# Fitting a minibinder to the helices of thymidylate kinase

On the surface of thymidylate kinase from a Chloroflexota bacterium, two helices lie beside a short stretch of strand. The 63-residue minibinder described here covers this patch, where alanines and larger hydrophobic residues sit among charged side chains.

The target sequence is: MAVTRGLLISIEGGEGAGKSALSKALLAHFDVRGLRVRAVREPGGTRIGERIREVLLYGRELSLTPETEALLFSAARAQLTQEVVRPALYSGTHVVADRFFDSTLAYQGYGHGVDLDRLRAMTRLAVGELVPDITFLLDLSVEQARSRTGKRAPTWDRFESRDEDFHERVRQGYLRLAREEPKRWIVLDASMPETKLAQLVAARVDEELARHSNRIPTRQ

The binder starts as: QNSFGIDPDDPAYKEALRILRERKARYDRGEANDRDRLSVEYFDPDDEDPVGIYAFALILAAQ

In silico complex, binder last:
Amino acid sequence: MAVTRGLLISIEGGEGAGKSALSKALLAHFDVRGLRVRAVREPGGTRIGERIREVLLYGRELSLTPETEALLFSAARAQLTQEVVRPALYSGTHVVADRFFDSTLAYQGYGHGVDLDRLRAMTRLAVGELVPDITFLLDLSVEQARSRTGKRAPTWDRFESRDEDFHERVRQGYLRLAREEPKRWIVLDASMPETKLAQLVAARVDEELARHSNRIPTRQ
Amino acid sequence: QNSFGIDPDDPAYKEALRILRERKARYDRGEANDRDRLSVEYFDPDDEDPVGIYAFALILAAQ
């Protein structure tokens, strides 16, 4: 029996948008249906990716340039894609990614001003032609994100901030990416109850599973 | 905090706990399959933050 390729599903959005809770609902949806699924962590999920993660997280005080950040994220992603994501998909295992390459376009591109054509070329090197079958954008206004995380996120304590302008550029960047590829992006209002968001996401995944059941994996 | 609005006394929540505890017991005995390993990582019944349990319960109730 031919193995139907697994779905690659990414979840995108700013800090405080609820991506972790939605990721768990997605994983549960696959599991309860008896479908194989795994989550991937970025940067990370491979030996080199975990080392790169340490540089990115523990080197924050080193003021990395946005170009350096994009290169490090993309390097970890290249390894994760080859070692973990592609083999899972070709074995019929679904993959849920809490952020994928669109995060680099949104944050380093629209947020920090790195040239998008160069970031897209970098992405093509890292993942080839691999693109999420569905990208869920949890869209939340910067004001609402601040109110959700303001008690626990020190960077949101200040009311005058370049950080707010940055996050607004990131949000608008995501919305532009979604308009450019409306067939794969699903924009969700993250202010909705998480129960409703989980139901919408589950329904959209089931629609994609029905369409995807007629595909035959491409040999690499 | 109940992210998904499910009452902890709801039968769906209790059933979720029963399933997840069974999977964790297999994991603790060294008998985990891939499904059990996923459950321990994302739906741990002993996690202080019950968001995973609530998500699992919500999906079960929708069946």
């Amino acid at each position: 029996m031919a193995v139907t390729r697994g779905l690659l599903i990414s979840i995108e959005g700013g800090e405080g948008a609820g991506k972790s809770a939605l990721s768990k609902a997605l994983l549960a949806h696959f599991d309860v249906r008896g479908l194989r699924v795994r989550a991937v962590r970025e940067p990370g999920g491979t030996r080199i990716g975990e080392r790169i993660r340490e540089v990115l997280l523990y080197g924050r005080e080193l003021s990395l340039t946005p170009e350096t950040e994009a290169l490090l994220f993309s390097a970890a992603r290249a390894q994760l894609t080859q070692e973990v994501v592609r083999p899972a998909l070709y074995s019929g295992t679904h993959v849920v990614a809490d952020r994928f390459f669109d995060s680099t376009l949104a944050y380093q591109g629209y947020g920090h001003g790195v040239d998008l054509d160069r970031l897209r070329a970098m992405t093509r090197l890292a993942v080839g032609e691999l693109v999420p079958d569905i990208t869920f954008l949890l869209d939340l206004s910067v004001e609402q994100a601040r109110s959700r995380t303001g008690k626990r996120a020190p960077t949101w304590d200040r009311f005058e901030s370049r950080d707010e302008d940055f996050h607004e550029r990131v949000r608008q960047g995501y919305l532009r990416l979604a308009r450019e590829e409306p067939k794969r992006w699903i924009v969700l209002d993250a202010s909705m109850p998480e129960t409703k968001l989980a139901q919408l996401v589950a329904a959209r995944v089931d629609e994609e599973l029905a369409r995807h059941s007629n595909r035959i994996p491409t040999r690499q | 905090q109940n992210s998904f609005g499910i009452d902890p006394d709801d039968p769906a929540y209790k059933e979720a706990l029963r399933i997840l505890r069974e999977r964790k017991a297999r994991y603790d005995r060294g008998e985990a399959n891939d499904r059990d390993r996923l459950s321990v990582e994302y739906f741990d019944p002993d996690d202080e933050d019950p968001v995973g349990i609530y998500a699992f319960a919500l999906i079960l109730a929708a069946q």

The binder's Phe4 sits between the target helices, while its third helix runs along the target from Ala21 to Val32. Binder Tyr42 and Phe43 gather around target Leu27, and binder Arg23 and Arg35 form salt bridges with target Asp31.

All structures and effects on binding below are computed estimates, untested by experiment. Each mutant is made from, and compared with, the current lead, meaning the best design so far.

## The binder's periphery

What does E48P do at the start of the third helix? The modelled interface deteriorates sharply. Binder Glu48 has no steady target contact, yet the proline mutant cannot be placed with confidence. Proline restricts the backbone and might alter how this helix is presented, but the contacts offer no explanation.

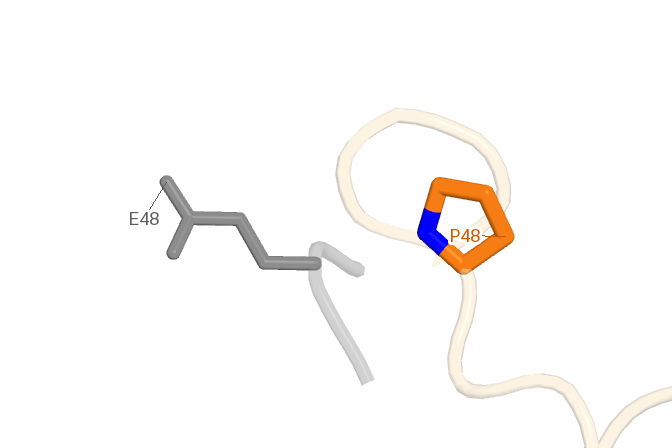
E48P laid onto the earlier pose, with the old side chain gray and the new one orange; target residues, blue in close-ups, are too distant to appear here. In every panel, a dashed line is a polar contact in that particular model; the description keeps to bonds found in a majority of the models.

How does R37E, a charge reversal in the second helix, fare? It is computed to be favorable and becomes the current lead. Neither arginine nor glutamate at this binder position steadily touches the target, so the benefit may be indirect, perhaps through the binder's charge balance.

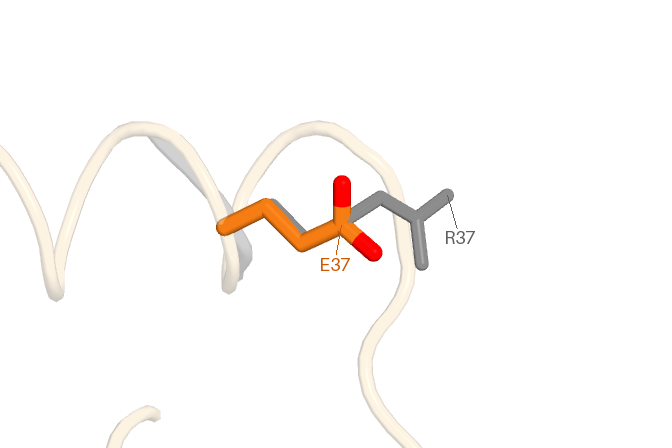
R37E, with no target residue near enough to draw.

What follows from D10H, in the binder's opening loop? This mutant is far inferior by the score. Neither side chain holds a target contact, but the pose shifts. Binder Leu38 settles against target Leu27, Asp31 and Val37, while binder Ser3 loses its hydrogen bond to target Glu194 and Phe4 leaves target Ala21 and Glu194. Loosening this end of the binder may outweigh the new packing.

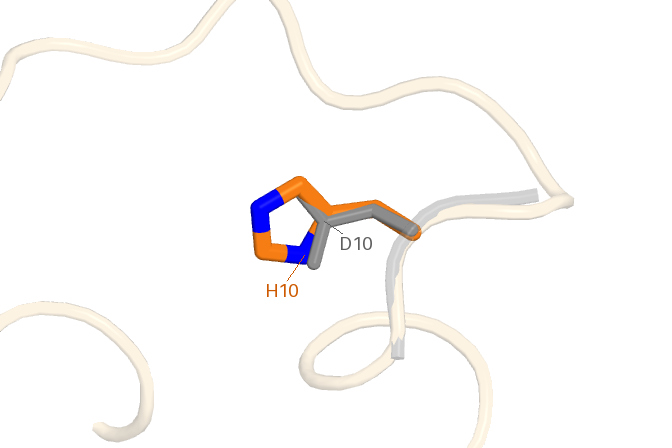
D10H, with the old binder laid onto the new pose and no target residue in range.

Does the extra methylene of D34E matter? The modelled interaction stays about as strong, and the change is not kept. Binder Asp34, in the second helix, has no steady partner, whereas glutamate reaches target Arg36 to form a salt bridge. Such pairs can contribute little when they compete with water.

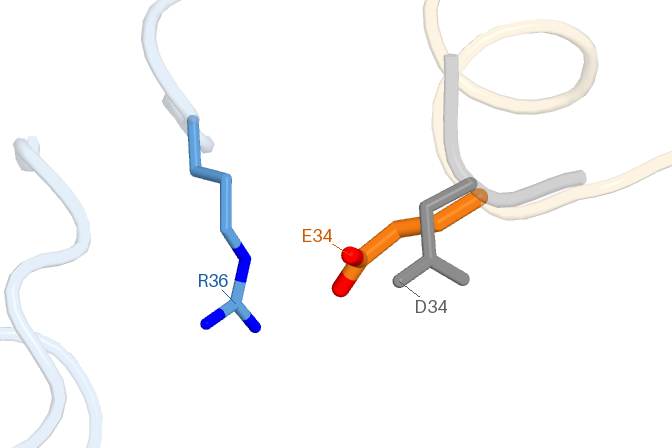
D34E beside target Arg36.

## The helical face and its neighboring contacts

What happens when the third helix receives G52K+F56N+I59P? The combination is expected to reduce affinity greatly, and no reliable pose emerges. In the lead, binder Gly52 grazes target Lys24, Phe56 covers target Ala28 and Val32, and Ile59 meets those residues and His29. Added bulk, lost hydrophobic surface and a proline within the helix are all plausible causes.

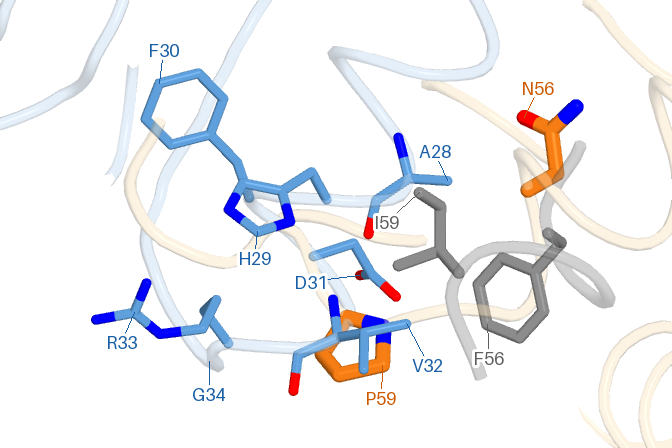
F56N+I59P laid onto the earlier pose, near target Ala28, His29 and Val32.

What about S3A, near the binder's N terminus? It is computed to be roughly neutral, so the lead keeps serine. The hydrogen bond from binder Ser3 to target Glu194 gives way to a faint touch from alanine, suggesting that this bond adds little.

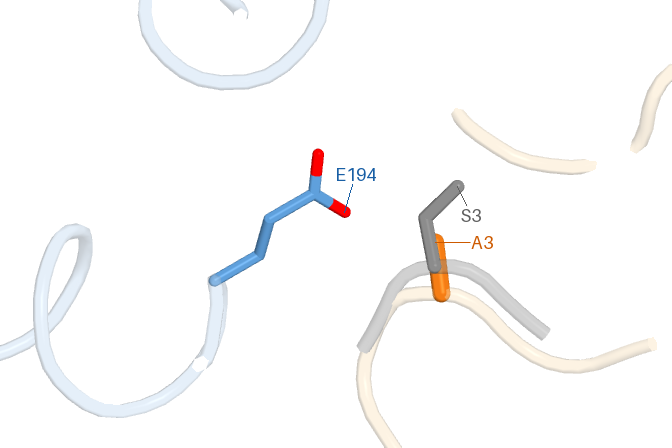
S3A next to target Glu194.

How does the interface respond to S3Q+Y42S+A55V? The modelled interaction gets much weaker. Binder Gln3 still hydrogen-bonds to target Glu194, and Val55, like alanine, rests on target Lys24 and Ala25. Binder Ser42 makes a backbone hydrogen bond to target Lys24 but lacks the tyrosine's packing against Leu27 and Ala39. Binder Leu38 gains target Leu27, while Phe4 and Val51 both lose target Ala21. The missing ring is a reasonable suspect, though this mutant cannot isolate it.

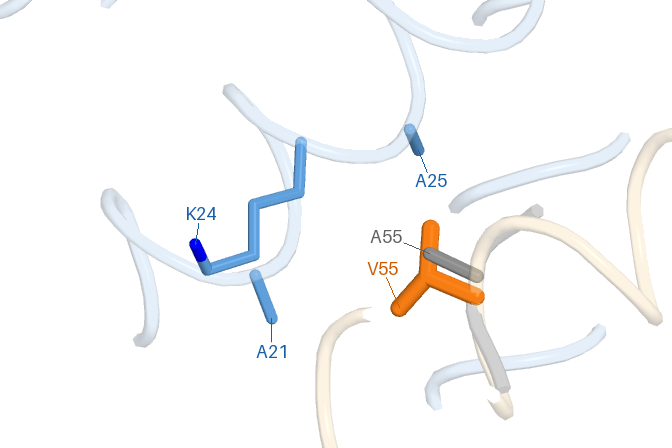
A55V with target Ala21, Lys24 and Ala25.

What comes of the more hydrophobic set G5L+R35M+A55F? It is computed to be strongly unfavorable, leaving the binder's placement uncertain. Binder Gly5 only brushes target Thr195 in the lead, but Arg35 holds target Asp31 through a salt bridge and a hydrogen bond to its backbone, which methionine cannot reproduce. Binder Ala55 lies against target Lys24 and Ala25, where a phenyl ring may not fit.

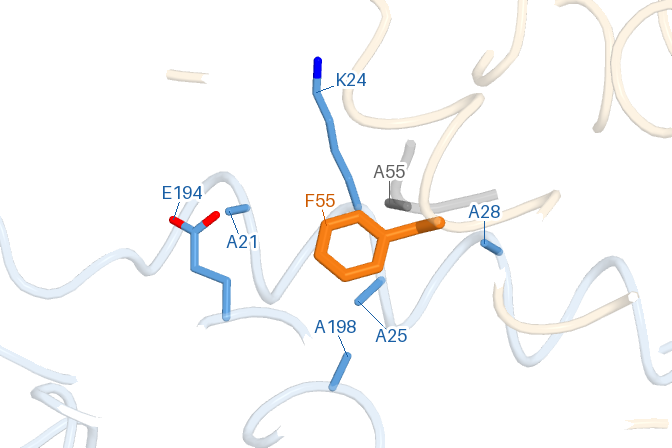
A55F among target Ala21, Lys24, Ala25, Ala28, Glu194 and Ala198.

And if aromatic residues are exchanged through F4H+Y42R+F56V? The modelled interface deteriorates severely, with no dependable pose. In the lead, binder Phe4 nestles among target Ala21, Ala25, Glu194 and Ala198, Tyr42 covers target Leu27 and Ala39, and Phe56 covers target Ala28 and Val32. These alanine-rich surfaces leave room for broad rings, and smaller or more polar replacements probably cover them less well.

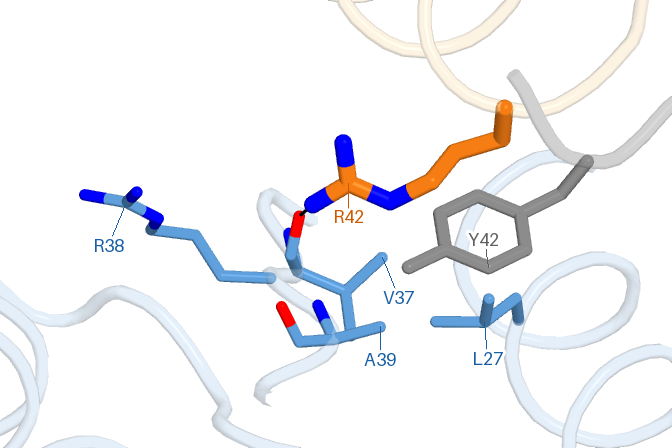
Y42R near target Leu27, Val37, Arg38 and Ala39.

Where does L38F+L58T+I59Y land? By the score, it is far inferior to the lead. Binder Phe38 turns leucine's glancing contacts into packing against target Leu27, Asp31 and Val37. Binder Tyr59 keeps isoleucine's partners, adds target Ala25, Ala198 and Ala202, and hydrogen-bonds to the Ala198 backbone. Binder Tyr42 and Phe56 also gain contacts, while Thr58 loses leucine's hold on target Thr195. That loss or crowding might matter, but the contacts do not readily explain so large a drop.

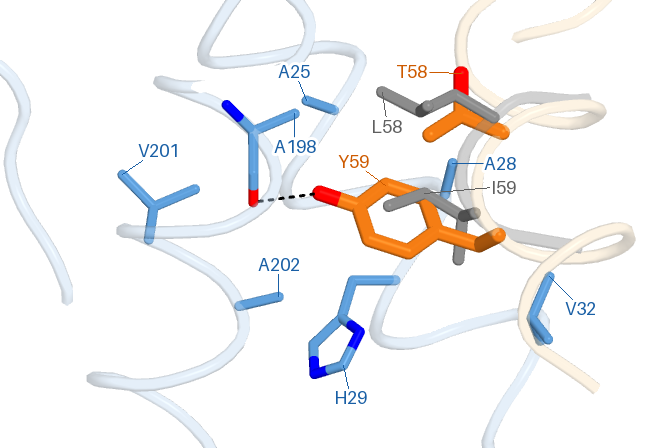
L58T+I59Y with target Ala25, Ala28, His29, Val32, Ala198, Val201 and Ala202.

What is the effect of redistributing charge with F4R+R23Y+Q63E? A large reduction in affinity is expected, and the complex has no trustworthy arrangement. The changes put a charge in place of the ring between the target helices, remove binder Arg23's salt bridge to target Asp31, and make binder position 63 acidic beside target Val32. Any of these could contribute.

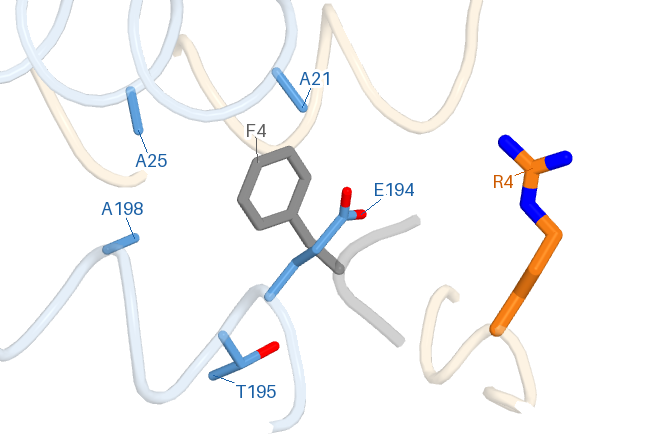
F4R laid onto the earlier pose, amid target Ala21, Ala25, Glu194, Thr195 and Ala198.

How do the loop changes S3P+F4W+F43N play out? The modelled interaction becomes far weaker, and its geometry is uncertain. Proline removes the serine hydroxyl near target Glu194, and tryptophan may be too large for the space binder Phe4 occupies. Asparagine probably cannot match binder Phe43's nonpolar cover of target Lys24, Leu27 and Ala28. Their separate effects remain unknown.

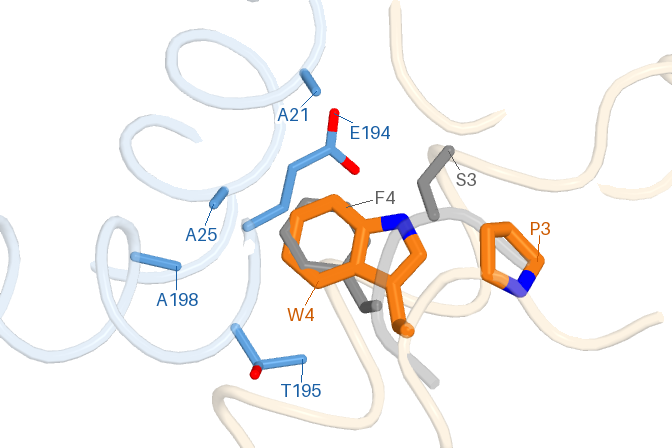
S3P+F4W with target Ala21, Ala25, Glu194, Thr195 and Ala198.

## The second helix and the target's strand

What does Y42S do alone? It is computed to be highly unfavorable, and the binder finds no convincing pose. Serine keeps a hydroxyl but discards the ring that spans target Leu27 and Ala39. Together with the earlier mutant containing Y42S, this suggests that the ring's packing is what matters here.

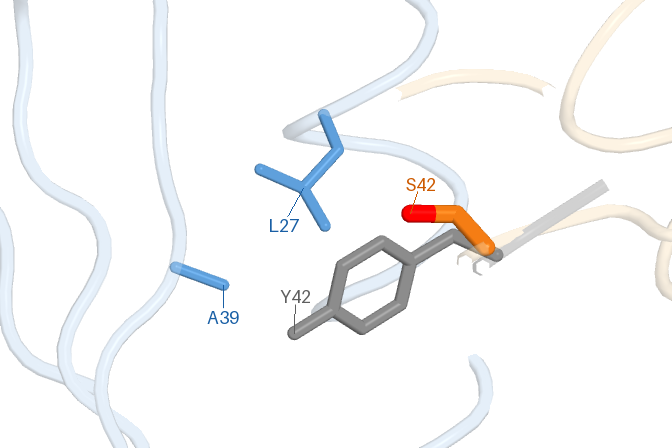
Y42S laid onto the earlier pose, beside target Leu27 and Ala39.

Does moving a side-chain branch with L38I make a difference? The modelled interface deteriorates. Binder Leu38 lightly touches target Asp31 and Val37, whereas isoleucine skims only Val37. Binder Tyr42 gains packing against target Arg38 and backbone-mediated hydrogen bonds with Lys24 and Ala39, apparently without compensating. Isoleucine branches closer to the backbone and may suit this helix less well.

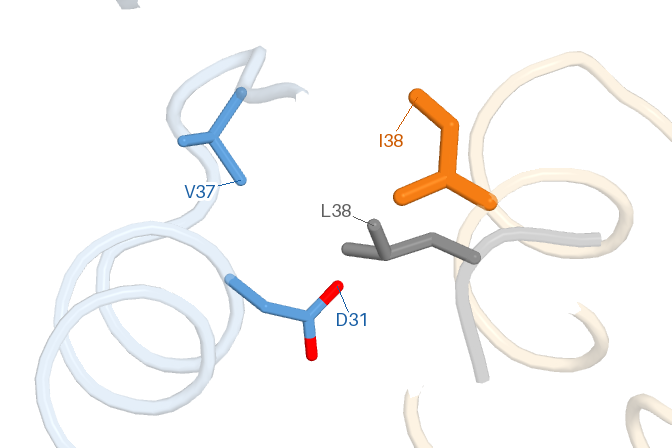
L38I near target Asp31 and Val37.

What about the same change within R23G+R35N+L38I? This mutant is greatly inferior by the score and cannot be positioned reliably. Besides altering the light contact at binder position 38, it removes both arginines that pair with target Asp31. Neither glycine nor asparagine supplies their charge or reach, and glycine may also loosen the binder's first helix.

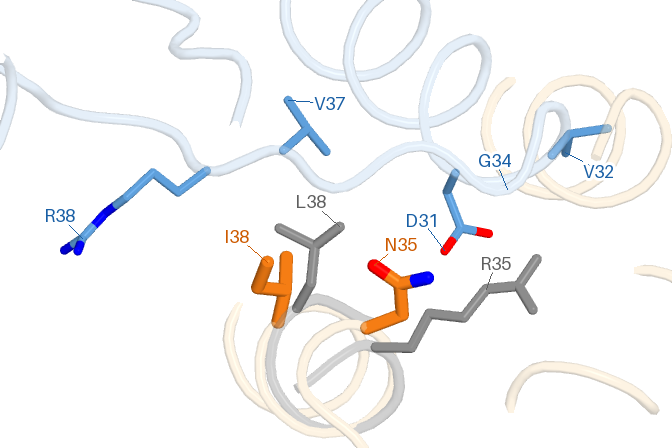
R35N+L38I laid onto the earlier pose, with target Asp31, Val32, Gly34, Val37 and Arg38.

## Along the third helix

How does the reverse isomer swap, I59L, fare? It is expected to enhance affinity and joins R37E in the current lead. Binder Leu59 keeps target Ala28 and His29 but trades Val32 for Ala25, while binder Tyr42 gains contact with target Lys24. Leucine's shape may fit this shallow surface better, and its preference for helices could also help.

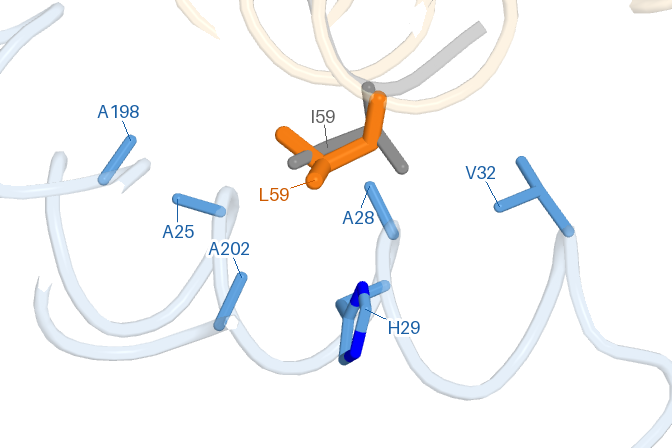
I59L with target Ala25, Ala28, His29, Val32, Ala198 and Ala202.

What happens with E41K+E48P+L60M? The modelled interface improves, and all three changes are carried forward. Binder positions 41 and 48 have no steady target contact before or after, while position 60 moves from target Val32 to Gln199 as the pose shifts. Binder Ile53 takes up target Ala21 and Lys24 as Val51 leaves the former and Ala55 and Tyr42 leave the latter. Binder Phe4 gains packing against target Thr195. No single change can take the credit, but E48P, so unfavorable alone in the starting design, is evidently tolerated in this setting.

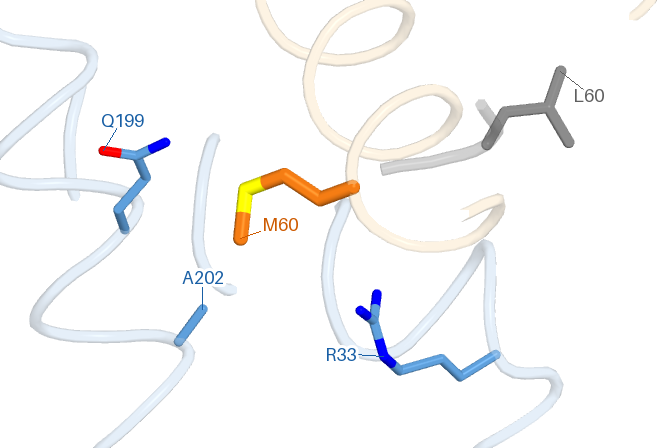
L60M, with the old binder laid onto the new pose, near target Arg33, Gln199 and Ala202.

## The whole interface

The best design overall carries R37E+E41K+E48P+I59L+L60M. It is far superior to the start by the score, and its interface is confidently predicted.

Its sequence is: QNSFGIDPDDPAYKEALRILRERKARYDRGEANDRDELSVKYFDPDDPDPVGIYAFALLMAAQ

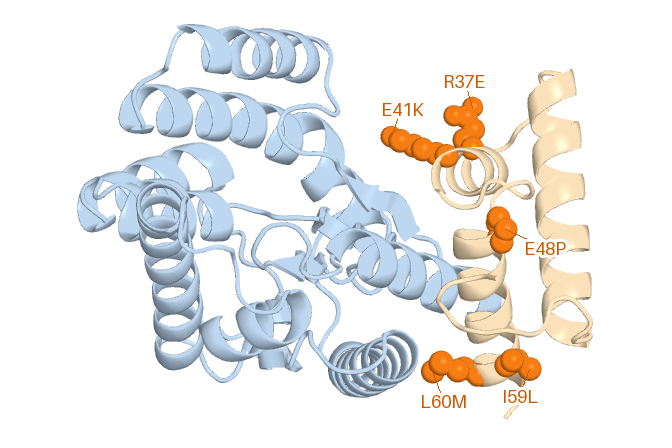
The final complex, with the target pale blue, the binder pale orange and side chains that differ from the start as orange spheres.

The predictions favor a broad hydrophobic face with positive charge beside target Asp31, supplied by binder Arg23 and Arg35. Binder Phe4 lies against target Glu194, Thr195 and Ala198, and Phe43 covers target Lys24, Leu27 and Ala28. Binder Tyr42 spans target Leu27 and Ala39, with Leu38 alongside. Among these rings and arginines, only Tyr42 is tested by a single change.

The third helix needs largely nonpolar side chains, although which ones touch depends on the pose. In the final model, binder Ile53 covers target Ala21, Lys24 and Ala25. Binder Tyr54, Ala57 and Leu58 surround target Val32, with the tyrosine also hydrogen-bonding to Asp31, while binder Phe56 and Met60 meet the other target helix around Gln199. The predictions also favor glutamate at binder position 37 and leucine at 59, though neither is a steady contact in the final pose.

They disfavor serine at binder position 42, isoleucine at 38, histidine at 10, and combinations that strip away the rings or the arginines facing target Asp31. An extra salt bridge or more packing does not by itself raise predicted affinity, so each change is best judged in the context of the whole binder.